The target was acyl carrier protein from an Anaerolineae bacterium.

Target sequence: MHISVPTTPFSLNQIVLWLTKVIAKEQQVAFSQIDSEAPFAELGLDSMSAVTLSGDLGTALNIELPPTLFWDCPNIVALARYLSEAVGVRTLQPH

Starting minibinder sequence: SEENREYLRQLREDLARLKRGLVEGKEIIKKLERKIRRAEEAGESEEVIAEIRAKKAEYDKAYEQMKEFIAAAKEAVAEQERIVAEEEAAQ

Modelled complex:
Amino acid sequence: MHISVPTTPFSLNQIVLWLTKVIAKEQQVAFSQIDSEAPFAELGLDSMSAVTLSGDLGTALNIELPPTLFWDCPNIVALARYLSEAVGVRTLQPH
Amino acid sequence: SEENREYLRQLREDLARLKRGLVEGKEIIKKLERKIRRAEEAGESEEVIAEIRAKKAEYDKAYEQMKEFIAAAKEAVAEQERIVAEEEAAQ
């Protein structure tokens, strides 16, 4: 799956919106149908897709992400928080 | 140390999660195999069948990748078990 990363620094809310678009594309549903606080399983994300997506996200962000990412982060908001810390200040706080 | 024991506990939990995911993945692959057979029996177009086969191929690849992650997780658990055992023997 091809994942486009925004070129501008973004806030936690922007990460949430970006991940919502990623999940909507993965599940082939409208962006408006995604509840960012719903568990990934409720959004239809299965274990195999979750592992694949963790690898794709790591590649897109040029960081190493664990294969258990979507179990460690149960919803989009939690994942956004995790990624905010993993990508760090350099992405969210440009100089 | 307590940190080493906690890390071992985390590694074992991660391994268990991956193993459960593999079981779930196998069931999804079986469902897609049935979907392909039904589409073939129903005379669906080659395009429809090819889309289902492409989806199954994605899951087959993820299944093999998951097995690799499980193998790596087992090695990580074994190494951490050795570290904890060496600490206990040194007490």
């Amino acid at each position: 799956m091809h994942i486009s990363v925004p070129t501008t620094p973004f806030s936690l809310n922007q990460i949430v919106l970006w991940l919502t678009k990623v999940i909507a594309k993965e599940q082939q549903v409208a962006f408006s149908q995604i509840d960012s606080e719903a568990p990934f399983a409720e959004l239809g994300l299965d274990s195999m897709s979750a592992v694949t997506l963790s690898g794709d996200l790591g590649t897109a962000l040029n960081i190493e992400l664990p294969p258990t990412l979507f179990w460690d982060c149960p919803n989009i908001v939690a994942l956004a928080r995790y990624l905010s810390e993993a990508v760090g200040v350099r992405t969210l706080q440009p100089h | 140390s307590e940190e080493n024991r906690e890390y071992l506990r985390q590694l074992r939990e991660d391994l268990a999660r991956l193993k459960r995911g593999l079981v779930e993945g196998k069931e999804i692959i079986k469902k897609l195999e049935r979907k392909i057979r039904r589409a073939e029996e129903a005379g669906e177009s080659e395009e429809v069948i090819a889309e289902i086969r492409a989806k199954k191929a994605e899951y087959d690849k993820a299944y093999e990748q998951m097995k690799e992650f499980i193998a790596a997780a087992k090695e990580a658990v074994a190494e951490q078990e050795r570290i904890v055992a060496e600490e206990e023997a040194a007490q």

Every structure and binding outcome described here was predicted by computation, and none was measured.

## Lysine at position 59

Lysine in place of Tyr59, on the binder's second helix, gave a tighter predicted binder than the starting design. The starting design could not be placed reliably on the target, whereas Lys59 formed a salt bridge with target Asp46, lay against Met48 and hydrogen-bonded to Ser49. Charge pairing probably helped fix the orientation, and this variant became the parent sequence.

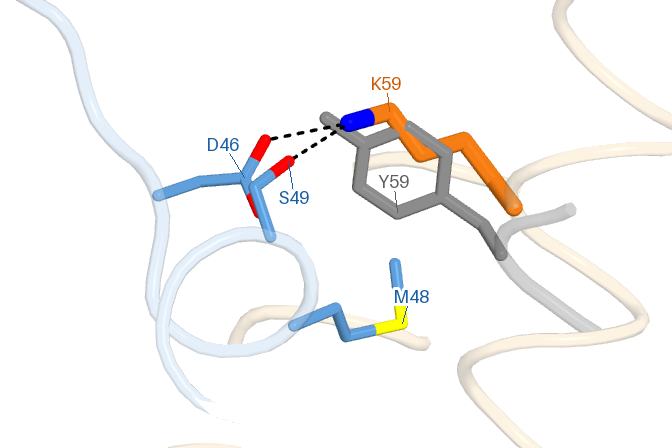
Lysine (orange, new) in place of Tyr59 (gray, old), with target Asp46, Met48 and Ser49 (blue). Each close-up shows one of several predicted models, with close polar atoms joined by dashes; the text counts only contacts that most of the models share.

## Histidine at position 69

Histidine in place of Phe69, on the second helix, raised predicted affinity and was kept. Both rings rested against target Val51 and Pro67, so the contacts did not explain the advantage of the more polar one.

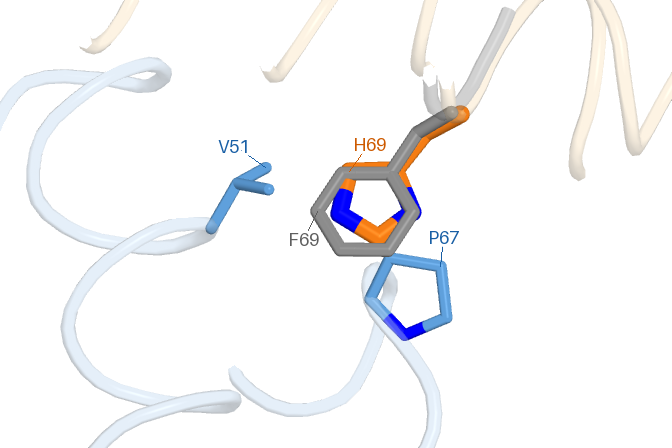
Histidine in place of Phe69, with target Val51 and Pro67.

## Alanine at position 25

With alanine in place of Gly25, on the first helix, the binder's modelled hold loosened. The added methyl group met target Met48, binder Leu18 reached target Pro67, and the binder's Gly21 backbone hydrogen-bonded to target Ser47. However, binder Lys59 and Tyr63 lost their respective contacts with target Ser49 and Met48, perhaps outweighing those gains. The change was dropped.

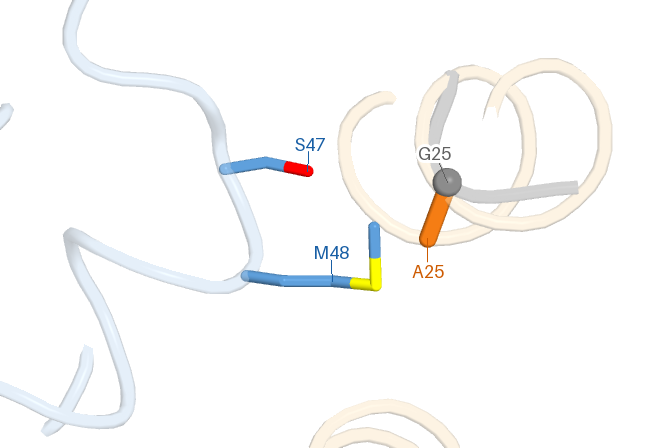
Alanine in place of Gly25, with target Ser47 and Met48.

## Positions 24, 28, 59 and 63

Glutamine in place of Glu24, asparagine in place of Lys59 and tryptophans in place of Ile28 and Tyr63 made a far looser predicted binder than the parent sequence. No reliable complex emerged. Losing the salt bridge to target Asp46 or crowding Met48 with large rings could have contributed.

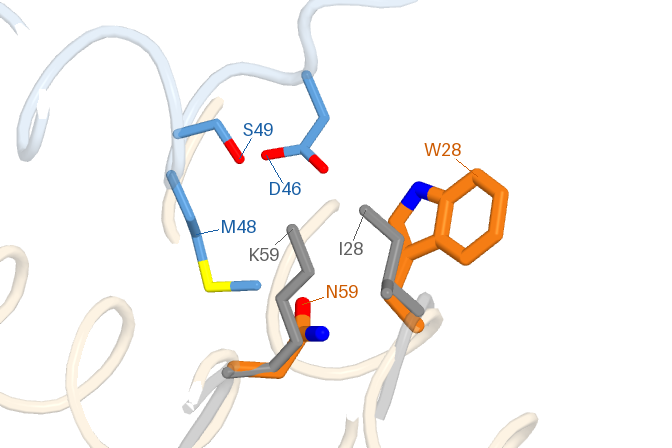
Tryptophan and asparagine in place of Ile28 and Lys59, overlaid on the parent pose beside target Asp46, Met48 and Ser49.

## Positions 14, 18, 24 and 69

Histidine, phenylalanine, serine and alanine in place of Asp14, Leu18, Glu24 and His69, respectively, sharply lowered predicted affinity and left the binding mode uncertain. In the parent sequence, Leu18 nestled against target Thr68 and Trp71. A rigid ring may have fitted poorly there, although no change was isolated.

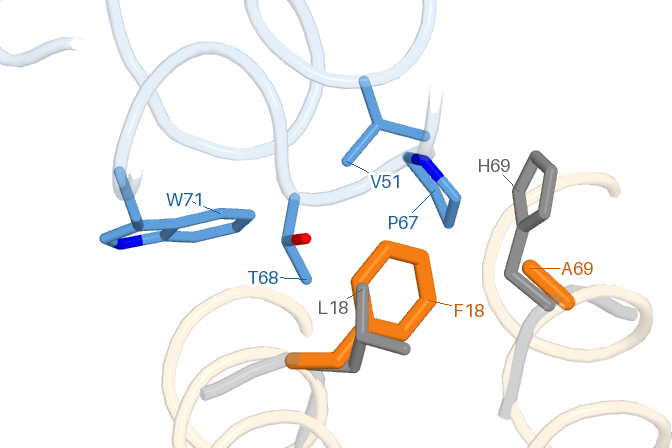
Phenylalanine and alanine in place of Leu18 and His69, overlaid on the parent pose beside target Val51, Pro67, Thr68 and Trp71.

## Positions 14, 24, 63 and 66

With asparagine, tryptophan, valine and arginine in place of Asp14, Glu24, Tyr63 and Met66, respectively, the computed hold loosened greatly. The binder had no dependable placement. Its Met66 had lain against target Ser47, Met48 and Val51, a largely nonpolar patch that may have suited a charged arginine poorly, though any of the changes could have contributed.

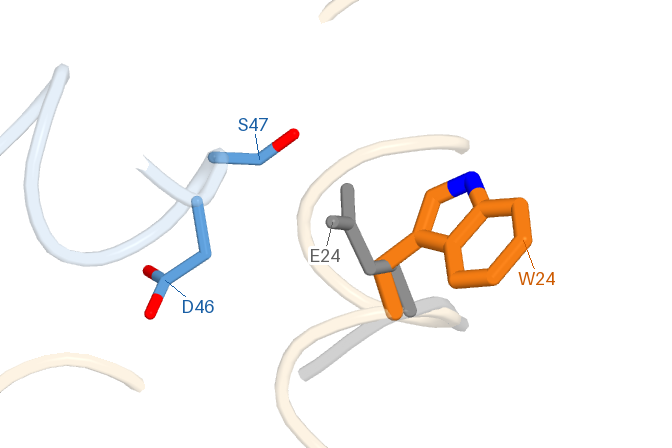
Tryptophan in place of Glu24, overlaid on the parent pose beside target Asp46 and Ser47.

## Leucine at position 17

Leucine in place of Arg17, on the first helix, produced a looser predicted binder. It preserved packing against target Trp71 but gave up the salt bridge to Asp72, suggesting that this position benefited from positive charge as well as a hydrocarbon stem.

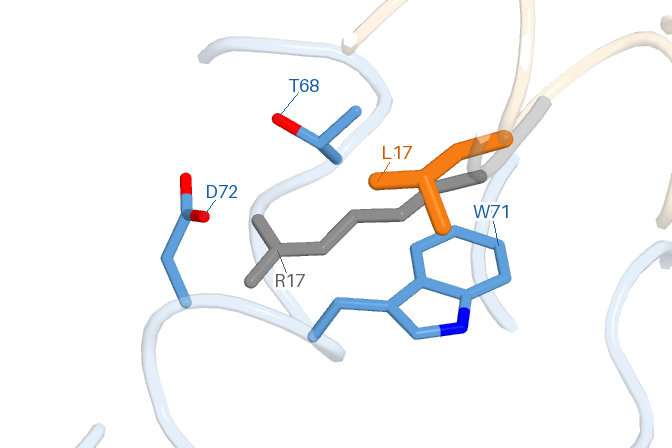
Leucine in place of Arg17, with target Thr68, Trp71 and Asp72.

## Glutamate at position 59

Glutamate in place of Lys59 lowered predicted affinity steeply, and no convincing complex remained. The reversal removed the partner of target Asp46 and presumably turned attraction into repulsion.

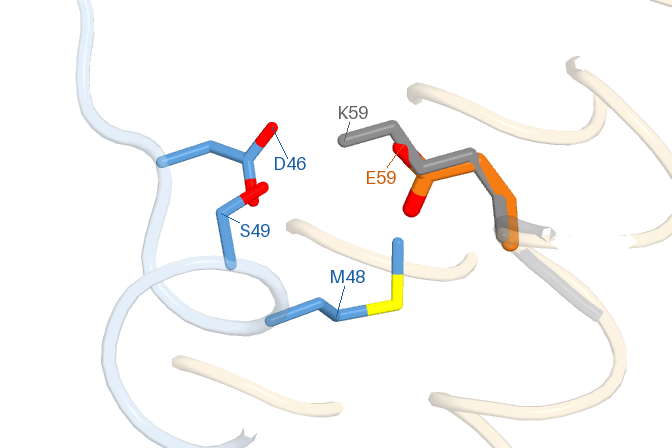
Glutamate in place of Lys59, overlaid on the parent pose beside target Asp46, Met48 and Ser49.

## Lysine at position 14

With lysine in place of Asp14, on the first helix, the modelled hold became much weaker. Aspartate had touched target Thr68 while lying near the like-charged Asp72. Lysine kept the former contact and formed a salt bridge with Asp72, so the apparently improved contacts did not explain the loss.

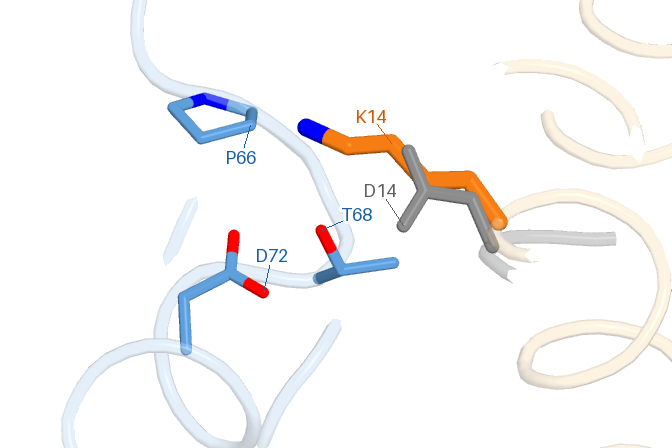
Lysine in place of Asp14, with target Pro66, Thr68 and Asp72.

## Serine at position 24

Serine in place of Glu24, on the first helix, yielded a much looser predicted binder. Glutamate had hydrogen-bonded to target Ser47, which serine only grazed, probably for lack of reach. A new hydrogen bond from the binder's Gly21 backbone to that residue did not compensate.

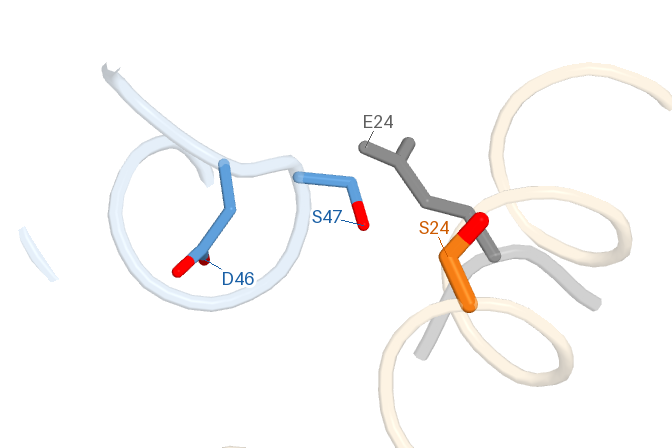
Serine in place of Glu24, with target Asp46 and Ser47.

## Positions 18, 24, 28 and 59

Methionine, alanine, valine and leucine in place of Leu18, Glu24, Ile28 and Lys59, respectively, greatly reduced predicted affinity and left the binder's position unresolved. Nonpolar side chains could not reproduce the polar bonds to target Asp46, Ser47 and Ser49, a plausible part of the combined loss.

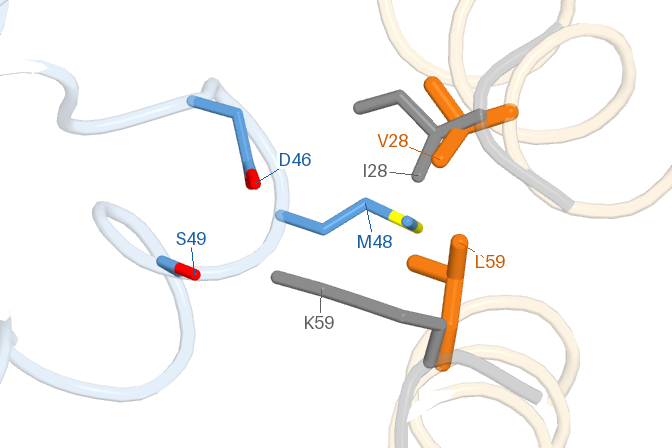
Leucine and valine in place of Lys59 and Ile28, overlaid on the parent pose beside target Asp46, Met48 and Ser49.

## Phenylalanine at position 65

With phenylalanine in place of Gln65, on the second helix, the expected hold loosened. Glutamine had only brushed target Thr52, whereas the ring lay against both Val51 and Thr52. The contacts gave no reason why this added packing was unfavorable.

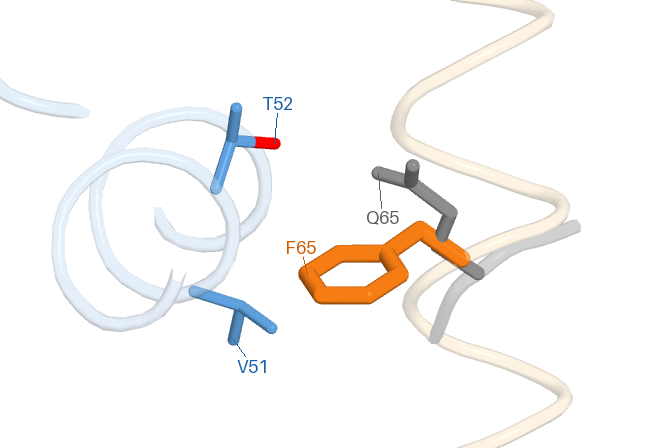
Phenylalanine in place of Gln65, with target Val51 and Thr52.

## Asparagine at position 24

Asparagine in place of Glu24 was predicted to make a far looser binder. Its hydrogen bond to target Ser47 was missing, and binder Met66 also lost touch with that residue, although the binder's Gly21 backbone bonded to it. As with serine, a shorter, neutral side chain seemed unable to replace glutamate.

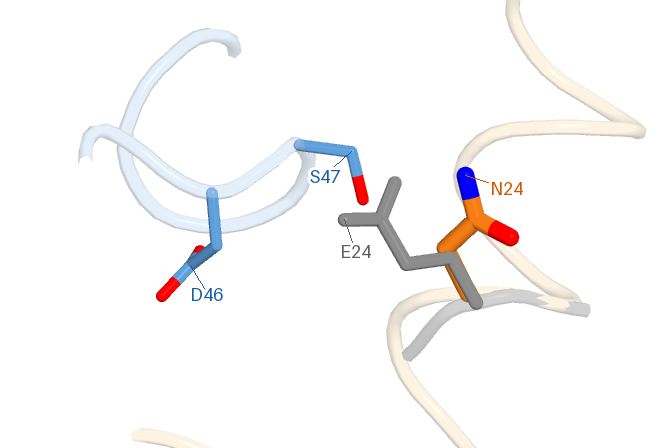
Asparagine in place of Glu24, with target Asp46 and Ser47.

## Serine at position 14

Serine in place of Asp14 cut predicted affinity severely, leaving no trustworthy arrangement of the two chains. Removing the negative charge near target Asp72 again failed to help, and the contact with target Thr68 did not explain the preference for aspartate.

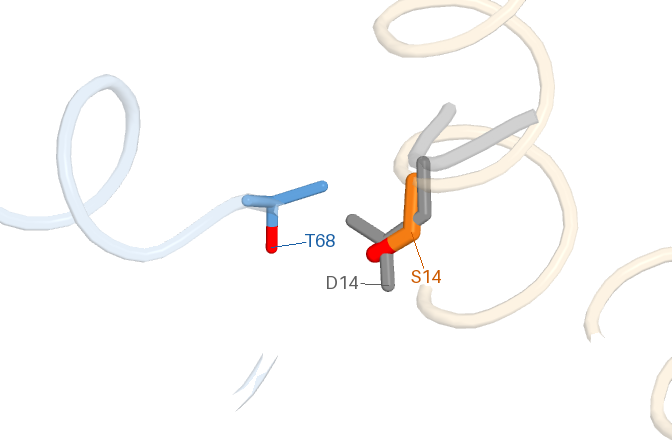
Serine in place of Asp14, with target Thr68.

## Positions 14, 25, 62 and 69

With tryptophan, isoleucine, methionine and phenylalanine in place of Asp14, Gly25, Ala62 and His69, respectively, the predicted hold weakened greatly and the complex became ill defined. Larger side chains may have crowded target Met48, but the variant also gave up the previously favored Asp14 and His69.

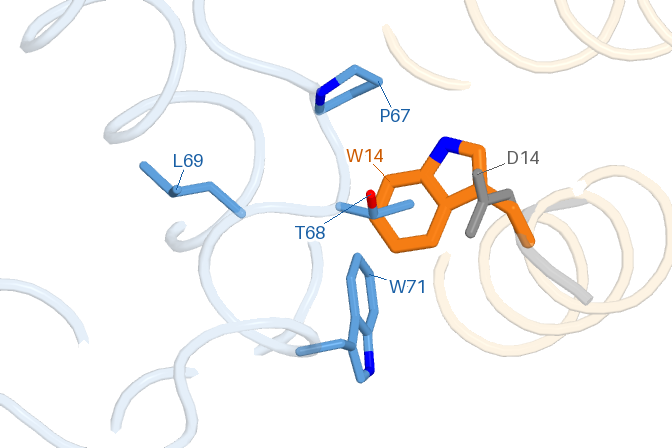
Tryptophan in place of Asp14, overlaid on the parent pose beside target Pro67, Thr68, Leu69 and Trp71.

## Positions 2, 17, 25 and 29

Arginine, lysine, alanine and leucine in place of Glu2, Arg17, Gly25 and Ile29, respectively, made a far tighter predicted binder, which became the parent sequence. All lay on the first helix. Lys17 retained the contact with target Trp71 and the salt bridge to Asp72 while also reaching Thr68. Binder Ala25 and Leu29 settled against target Met48, whereas Arg2 made no lasting contact.

Elsewhere, binder Leu18 gained target Pro67, and the binder's Gly21 backbone bonded to target Ser47. Binder Glu24 lost its earlier bond to that serine, and binder Tyr63 left target Met48. Closer enclosure of the methionine may have helped, but no single change could be credited, and Ala25 alone had been unfavorable.

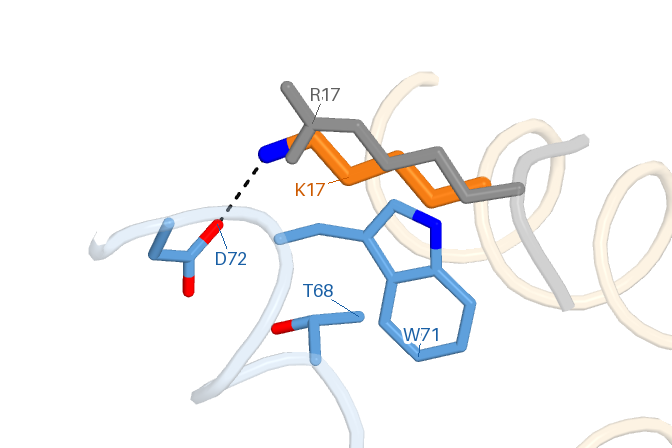
Lysine in place of Arg17, with target Thr68, Trp71 and Asp72.

## Positions 14, 25, 59 and 66

Arginine, leucine, methionine and glutamine in place of Asp14, Ala25, Lys59 and Met66, respectively, lowered predicted affinity far below that of the new parent sequence. No credible binding mode remained, perhaps partly because the changes removed the salt bridge to target Asp46 and disturbed packing around Met48.

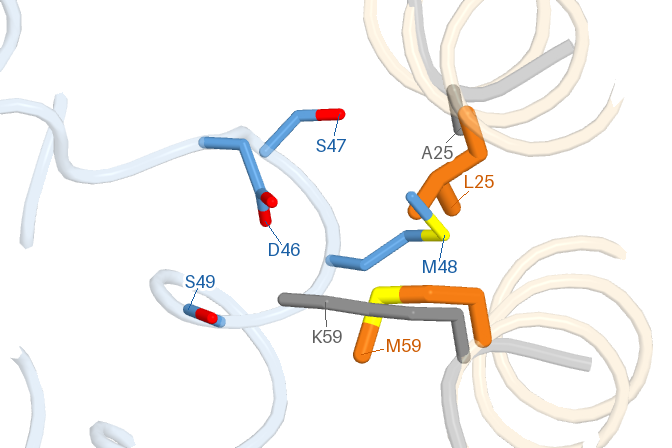
Methionine and leucine in place of Lys59 and Ala25, overlaid on the parent pose beside target Asp46, Ser47, Met48 and Ser49.

## Positions 18, 21, 25 and 62

With methionine, asparagine, phenylalanine and arginine in place of Leu18, Gly21, Ala25 and Ala62, respectively, the modelled hold loosened drastically and the placement became uncertain. Enlarging the small residues facing target Ser47 and Met48 may have prevented close approach.

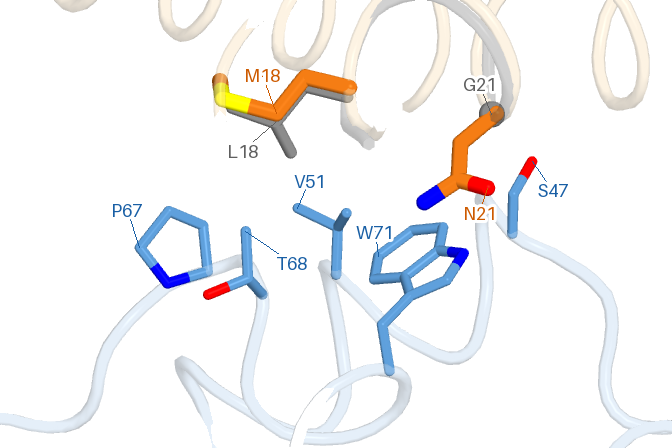
Methionine and asparagine in place of Leu18 and Gly21, overlaid on the parent pose beside target Ser47, Val51, Pro67, Thr68 and Trp71.

## What the predictions favored

The best design carried Arg2, Lys17, Ala25, Leu29, Lys59 and His69. It had a confidently modelled interface and far stronger predicted binding than the starting design.

Final sequence: SRENREYLRQLREDLAKLKRGLVEAKEILKKLERKIRRAEEAGESEEVIAEIRAKKAEKDKAYEQMKEHIAAAKEAVAEQERIVAEEEAAQ

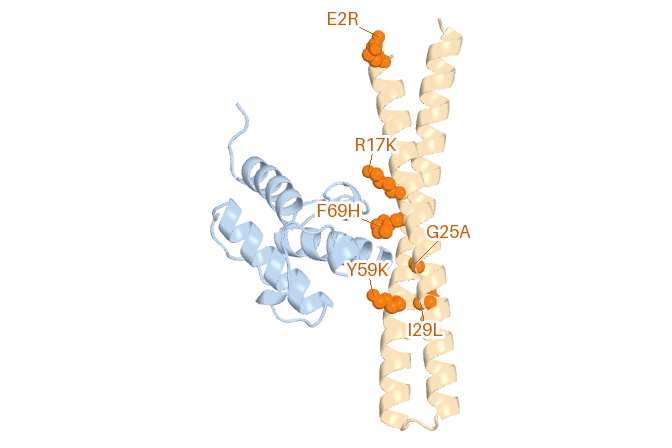
The final complex, with the target pale blue, the binder pale orange and side chains differing from the start as orange spheres.

The predictions favored a binder that surrounded target Met48 with nonpolar side chains, small at Ala25 and Ala62 and larger at Ile28, Leu29 and Met66. Positive charges at binder Lys59 and Lys17 paired with target Asp46 and Asp72, respectively. Target Ser47 hydrogen-bonded to the binder's Gly21 backbone and, through its own backbone in the final design, to binder Glu24. Binder Leu18 and His69 covered target Pro67, while binder Asp14 and Leu18 met target Thr68.

The predictions disfavored removing either positive charge, shortening Glu24, placing phenylalanine at position 65, and replacing Asp14, even to gain a salt bridge. Bulky residues at positions 21, 25 and 62 also appeared risky, although they were tested only alongside other changes.